Changes to a minibinder against a thioredoxin domain-containing protein

The target was a thioredoxin domain-containing protein from Campylobacterales.

Target sequence: MEIVKIVCSECNTLNSSKGKSKEETVTCKQCHSELDNPFVVEADDENCMLHIKENSIAVLVDFYSTTCGPCMAMYEDYEDAALGFGSTVRFLKINADKHQKAAKEYGVGALPTIIAFKEGEEVGRISRQLSQVELTLWAQDLETL

Starting binder sequence: MSARIRRLRRYIRRISEAIDKRRRRLAASGDPGDRAYLIERIEWIQSARDGFRDQLRAAERAA

Predicted complex (target, then binder):
């Protein structure tokens, strides 16, 4: 039996597959939103750390600023890459100017910085603009963990 | 109609809008490198949408 924990991207409620053997949990027990959201989630300091710590699936976090040219150039590539991974990798983005606690917690200095997490542990980081293909290949690697 | 069917339809609609946006940029682009890159991105997005369409079809059959 596999137990999967997923933080709801709409209300931040932690959802568990415990006690559900045949069908995956696909809707949030609290707000009934979709748990397999394939779209990038805009995070703040609180829910960013919650997603990192509590999700069973891998989490990618794009630390960005709206005054960062390479960050803005990557925006659509990040969104496009995420579409294939809704149930297996959570794609977050967080504005490091507005939400400084997460950036400080994880030692983010340069922008963009994209950090990969699995069950609360950093498993990789890249501090440059990435193409959609590079992001897709990285997310595919994360699915194997 | 089940929540899963409604969710899959919503995903497909939003992805289709993203495809349309990239196609408009492709139609306006004259740079061969930009055009080639946009074509590859559109193909990726279409593949993701096809996956959701398959899931939707299966869900409709089970309902």
């Amino acid at each position: 039996m596999e137990i999967v924990k997923i933080v709801c991207s709409e209300c931040n409620t932690l959802n568990s597959s415990k006690g559900k053997s045949k069908e995956e949990t696909v809707t949030c027990k609290q707000c009934h939103s979709e748990l397999d959201n394939p779209f990038v989630v805009e995070a703040d300091d609180e829910n960013c750390m919650l997603h990192i710590k509590e999700n069973s699936i891998a989490v990618l976090v794009d630390f960005y600023s709206t005054t960062c040219g390479p960050c803005m150039a990557m925006y659509e590539d990040y969104e496009d890459a995420a579409l294939g991974f809704g149930s297996t990798v959570r794609f977050l983005k967080i504005n490091a100017d507005k939400h400084q606690k997460a950036a400080k917690e994880y030692g983010v200095g340069a922008l963009p910085t994209i950090i990969a997490f699995k069950e609360g542990e950093e498993v990789g980081r890249i501090s440059r603009q990435l193409s959609q293909v590079e992001l897709t290949l990285w997310a595919q690697d994360l699915e194997t963990l | 109609m089940s929540a899963r069917i409604r969710r899959l339809r919503r995903y497909i609609r939003r992805i289709s809008e993203a495809i349309d946006k990239r196609r408009r940029r492709l139609a306006a682009s004259g740079d061969p490198g930009d055009r080639a890159y946009l074509i590859e991105r559109i193909e990726w997005i279409q593949s993701a949408r096809d996956g959701f369409r398959d899931q939707l079809r299966a869900a409709e059959r089970a309902a």

All structures and binding effects described here were computed, not measured.

The first candidate was I15→L in the binder's first helix, where isoleucine packed against target F39 and L83. Following this change, the complex showed impaired predicted binding, and the starting binder remained the working design. No reliable pose emerged. Leucine is about as large and hydrophobic as isoleucine, so the branching of the side chain may have mattered.

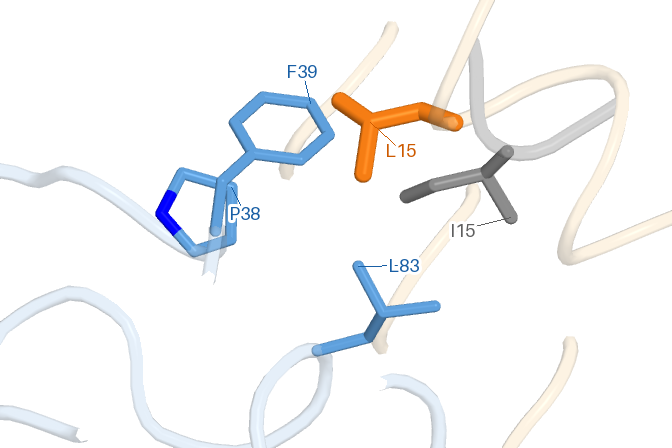
I15→L, with the old side chain in gray, the new one in orange and target P38, F39 and L83 in blue. Dashes in these pictures mark polar contacts in a single prediction; the description keeps to bonds found in a majority of the models.

Y11→K/R22→W replaced a tyrosine lying against target P38 and F39 and an arginine that formed salt bridges with target E76 and D80. Predicted binding went down, and the pair was dropped. The binder could not be placed with confidence, and either change could have been responsible.

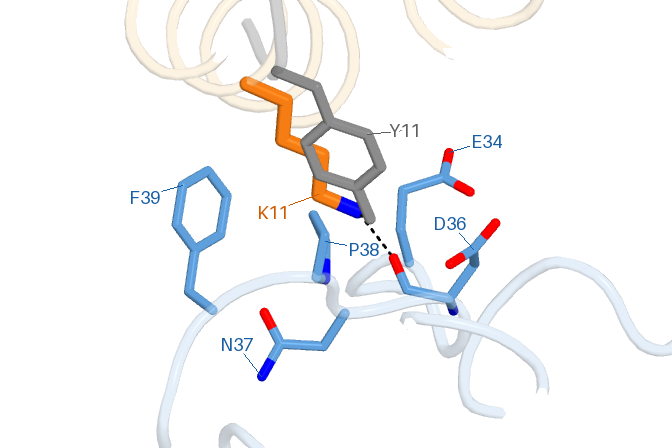
Y11→K beside target E34, D36, P38 and F39.

Y11→N/I45→L changed the same tyrosine along with a second-helix isoleucine that rested on target D80 and L83. Applied to the working design, it yielded a looser predicted binder and was set aside. Its pose was uncertain, but nonpolar packing may have suffered at either site.

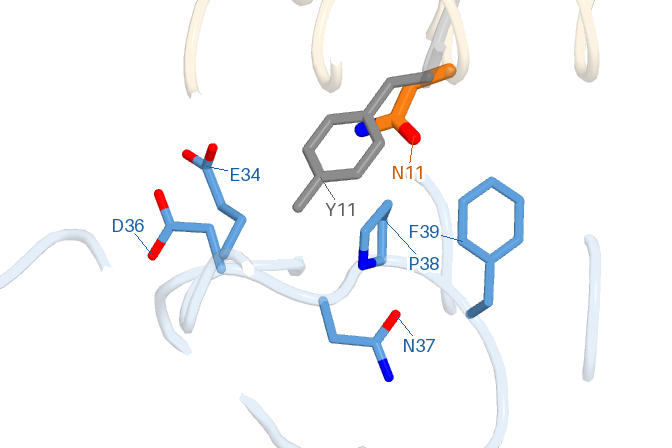
Y11→N near target E34, D36, P38 and F39.

Y11→F removed only the hydroxyl from the ring touching target P38 and F39. The modelled interface was about as good as that of the working design, which kept its tyrosine. Phenylalanine preserved both contacts and also touched target E34, suggesting that the hydroxyl contributed little.

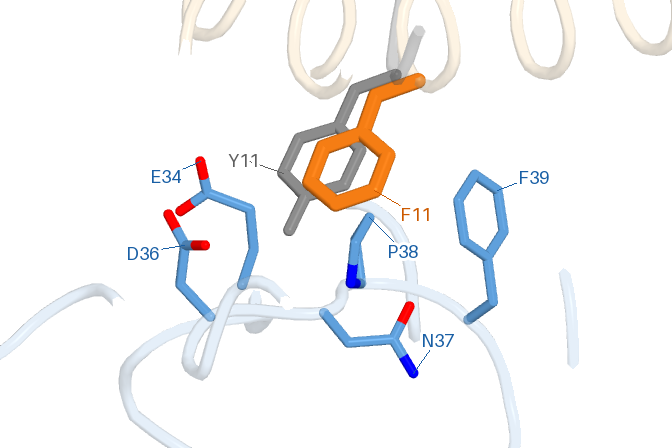
Y11→F alongside target E34, D36, P38 and F39.

R14→V shortened a first-helix side chain that leaned on target F39. With valine in place, predicted binding fell, so arginine stayed. There was no dependable pose, though valine may have been too short to cover the target's ring.

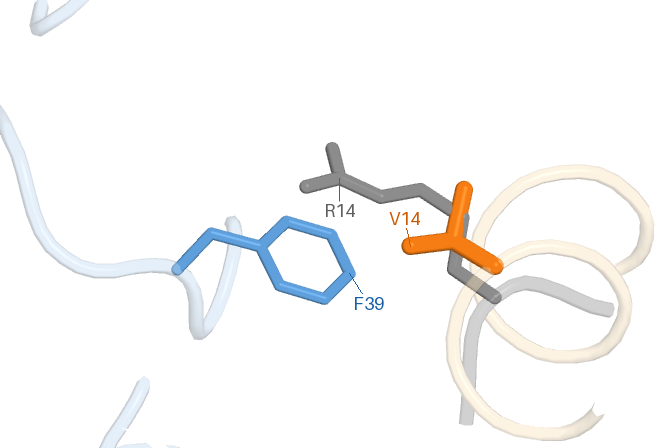
R14→V next to target F39.

I45→M put an unbranched, flexible chain where isoleucine met target D80 and L83. The predicted outcome was a less stable complex, and the change was discarded. No new contacts could be assigned; the site possibly suited a compact, β-branched shape.

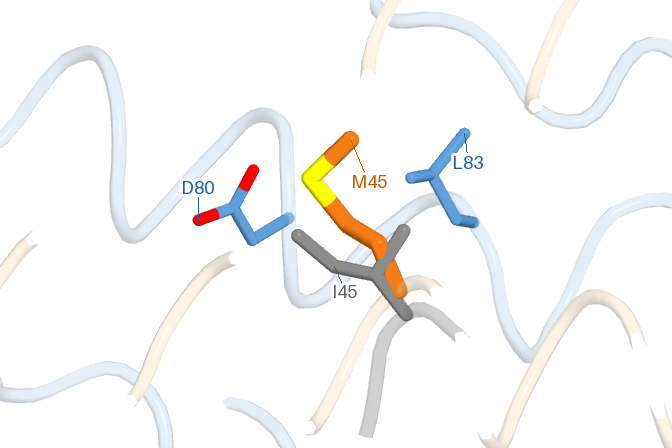
I45→M with target D80 and L83.

R14→S/I45→N placed small polar residues at the binder's contact with target F39 and its contact with target D80 and L83. Following these changes, computed binding was impaired, and neither was kept. The pose was unresolved. Loss of packing surface was a plausible cause, though the two effects could not be separated.

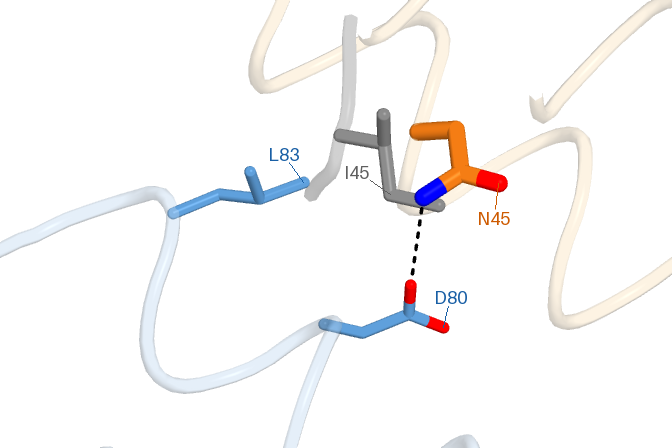
I45→N with target D80 and L83.

R14→L/W44→A changed the arginine on target F39 and a second-helix tryptophan that covered target G84, F85, Q132 and T136 and hydrogen-bonded to the target's D80 backbone. Predicted binding stayed about the same, and the working design stood. Leucine still touched target F39, while alanine made no lasting contact. The binder shifted, losing packing from its Y11, I15 and R22 onto target P38, L83 and E76, respectively. In exchange, binder R7 and K21 formed salt bridges with target E34 and D80, and binder L8 reached E34, which may have compensated.

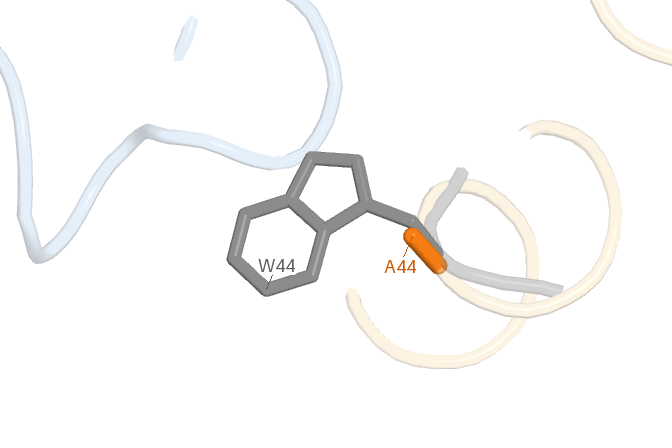
W44→A, with the old binder laid onto the new pose and no target residue near enough to draw.

R10→N/A48→L altered a first-helix arginine with no stable target contact and a second-helix alanine touching target L83. Together they yielded a looser predicted binder and were dropped. No trustworthy pose was found. Leucine might have crowded the target, but this candidate did not isolate it.

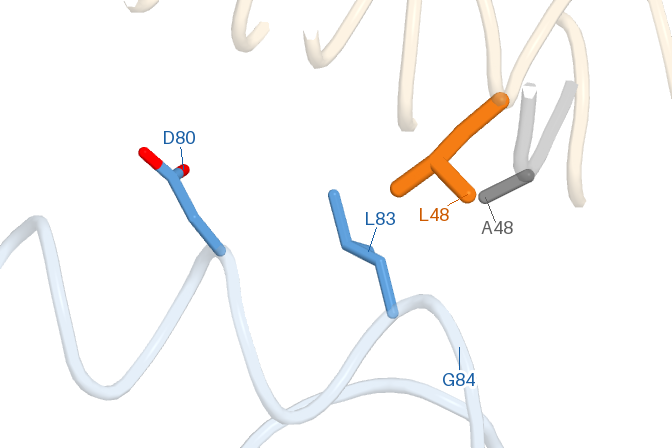
A48→L near target D80, L83 and G84.

R22→Y exchanged the first-helix arginine bridging target E76 and D80 for a neutral aromatic residue. The interface was predicted to be worse than that of the working design, so arginine remained. The binder's placement was unclear; a rigid, uncharged ring probably suited this acidic patch poorly.

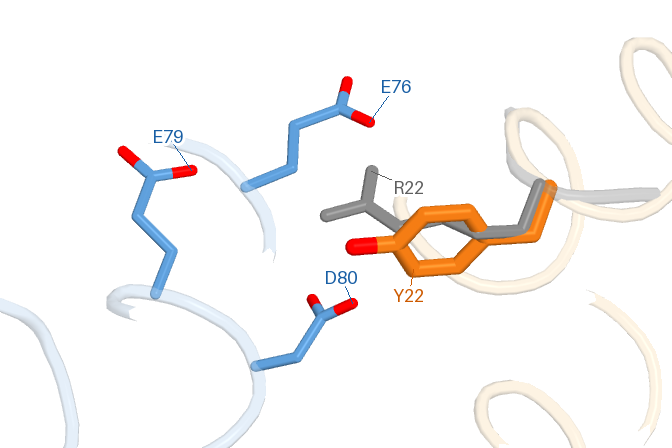
R22→Y laid onto the earlier pose, with target E76, E79 and D80.

Y11→R put a long, positively charged side chain in place of the ring on target P38 and F39. With arginine there, modelled binding fell, and the change was left out. In the absence of a reliable pose, contacts could not explain the loss.

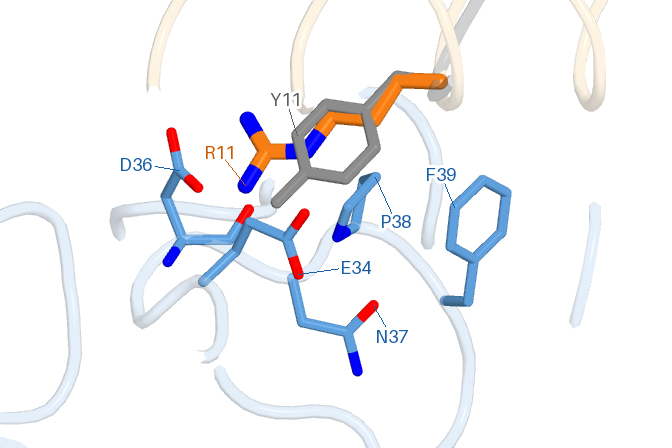
Y11→R laid onto the earlier pose, with target E34, D36, P38 and F39.

R14→W introduced a large aromatic group where arginine lay against target F39. The change was predicted to destabilize the complex and was not adopted. No convincing pose emerged, and the rigid indole may have been too bulky for the site.

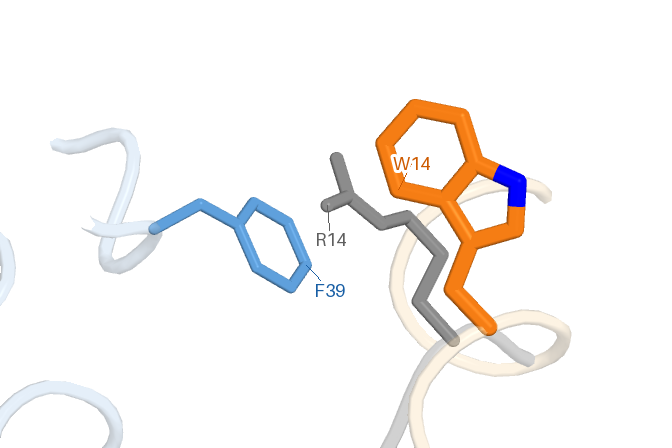
R14→W next to target F39.

R10→A/Y11→K trimmed the arginine that lacked a stable target contact and replaced the tyrosine on target P38 and F39. Following these changes, the complex showed greatly improved predicted binding, and this candidate became the working design. Lysine kept both packing contacts and added a salt bridge to target E34 and a hydrogen bond to the target's D36 backbone, while alanine made no lasting contact. Elsewhere, binder R41 and F52 gained packing on target Q132 and D36, respectively, and binder W44 hydrogen-bonded to the target's A81 backbone. Lysine plausibly suited this loop by offering a hydrocarbon stem to its nonpolar residues and a charged tip to its acidic ones. Neither change was tested alone, however, so the gain belonged to the pair.

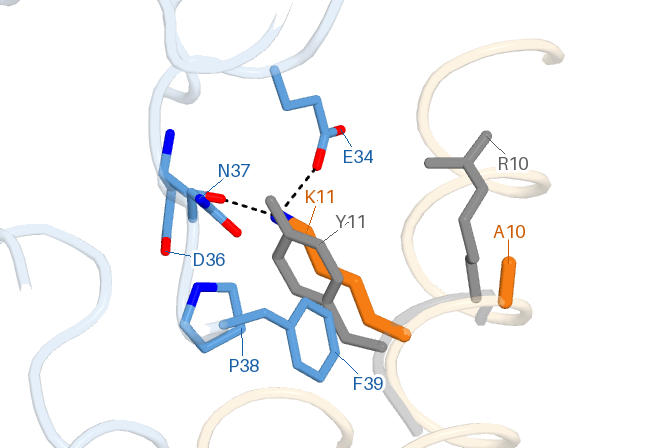
R10→A/Y11→K with target E34, D36, N37, P38 and F39.

A48→L, now on its own, enlarged the alanine facing target L83. Predicted binding went down sharply, and alanine was retained. The pose was again uncertain. Both results with this leucine suggested that the helix sat too close to the target to accommodate it.

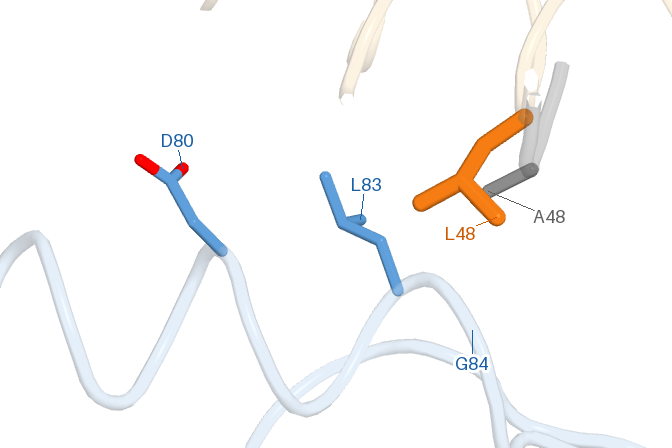
A48→L beside target D80, L83 and G84.

R22→M/W44→Y replaced the arginine paired with target E76 and D80 and the tryptophan spanning target D80, A81, G84, F85, Q132 and T136. It yielded a binder predicted to be roughly equivalent to the working design and was not carried forward. In a shifted pose, methionine packed on target D80, while tyrosine touched target G84 and hydrogen-bonded to its backbone and to target E143. Binder R7, K11 and I15 lost packing on target E34, P38 and L83, respectively. New contacts from binder R4 and L8 to target T27 and E34, plus a salt bridge from binder K21 to target D80, may have offset the losses.

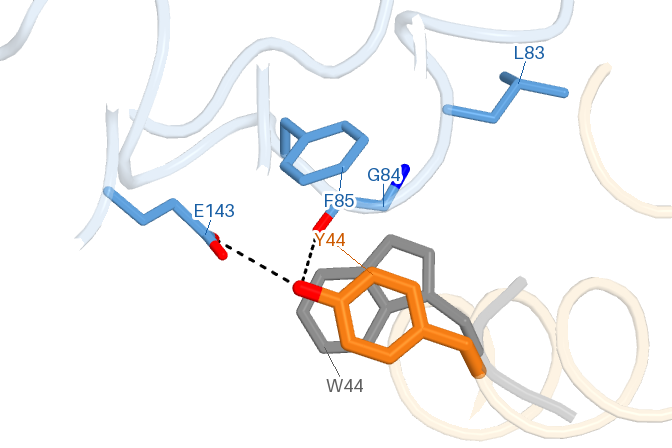
W44→Y, with the old binder laid onto the new pose, near target L83, G84, F85 and E143.

R4→Y changed an arginine early in the first helix that only grazed target E34. The computed interface was far worse than that of the working design, and the change was rejected. Tyrosine packed on target V26, and binder F52 lost its contact with target D36. These small differences did not explain so large a drop, although losing positive charge near an acidic loop may have contributed.

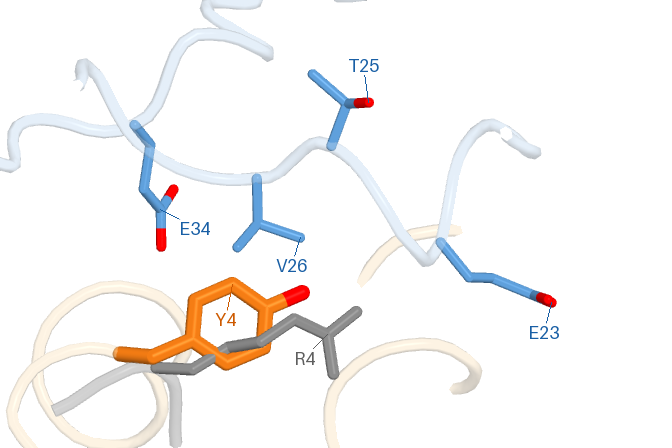
R4→Y among target E23, T25, V26 and E34.

I15→T/R22→Q swapped the isoleucine on target F39 and L83 for a smaller polar residue and removed the charge facing target E76 and D80. With both in place, predicted binding fell steeply, and neither was kept. The binder had no well-defined pose. Weaker hydrophobic packing, lost salt bridges or both could have been the cause.

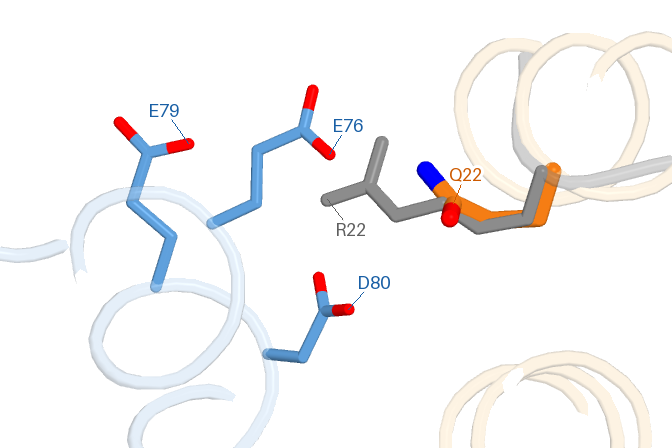
R22→Q laid onto the earlier pose, with target E76, E79 and D80.

F52→Y added a hydroxyl to a second-helix ring resting on target D36 and P38. The predicted outcome was a much more stable complex, and the change entered the working design. Tyrosine retained both contacts and hydrogen-bonded to target D36, which also gained a salt bridge from binder K11. The hydroxyl probably helped by giving that carboxylate a partner without sacrificing ring packing.

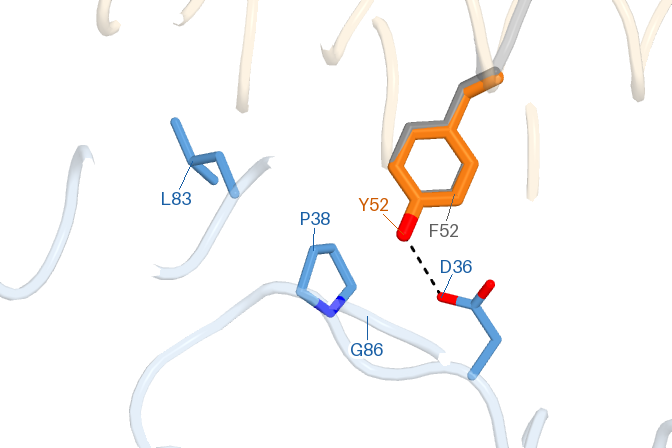
F52→Y with target D36, P38, L83 and G86.

The best design overall carried R10→A/Y11→K/F52→Y and was predicted to bind far better than the starting binder.

Final binder sequence: MSARIRRLRAKIRRISEAIDKRRRRLAASGDPGDRAYLIERIEWIQSARDGYRDQLRAAERAA

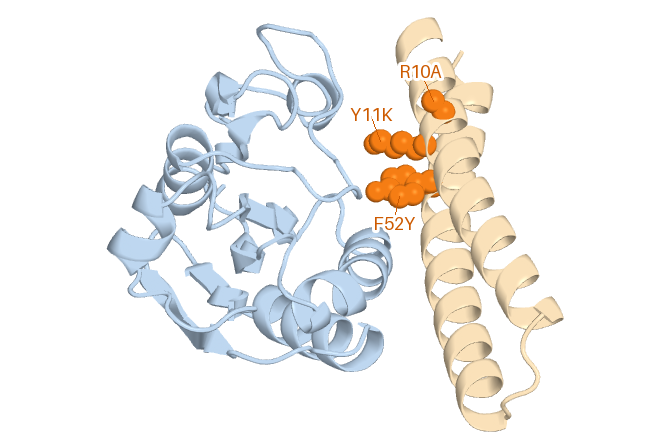
The whole final complex, with the target in pale blue, the binder in pale orange and the side chains from R10→A/Y11→K/F52→Y as orange spheres.

Against the target loop containing E34, D36, P38 and F39, the predictions favored side chains that combined packing with a polar tip: binder Y52, and binder K11 together with A10. Phenylalanine at position 11 offered no gain over tyrosine, and arginine was worse. Around target F39 and L83, they favored keeping binder R14, the β-branched I15 and I45, and the small A48.

The target's acidic E76, D77 and D80 were met by binder K21, R22, R25 and R41, with binder Y37 also hydrogen-bonding to D77. Binder W44 covered a broad neighboring surface, although paired changes that removed it, one also removing R22, held level in shifted poses. The predictions argued against tyrosine at binder positions 4 and 22, valine or tryptophan at 14, leucine at 48, and even the conservative changes I15→L and I45→M.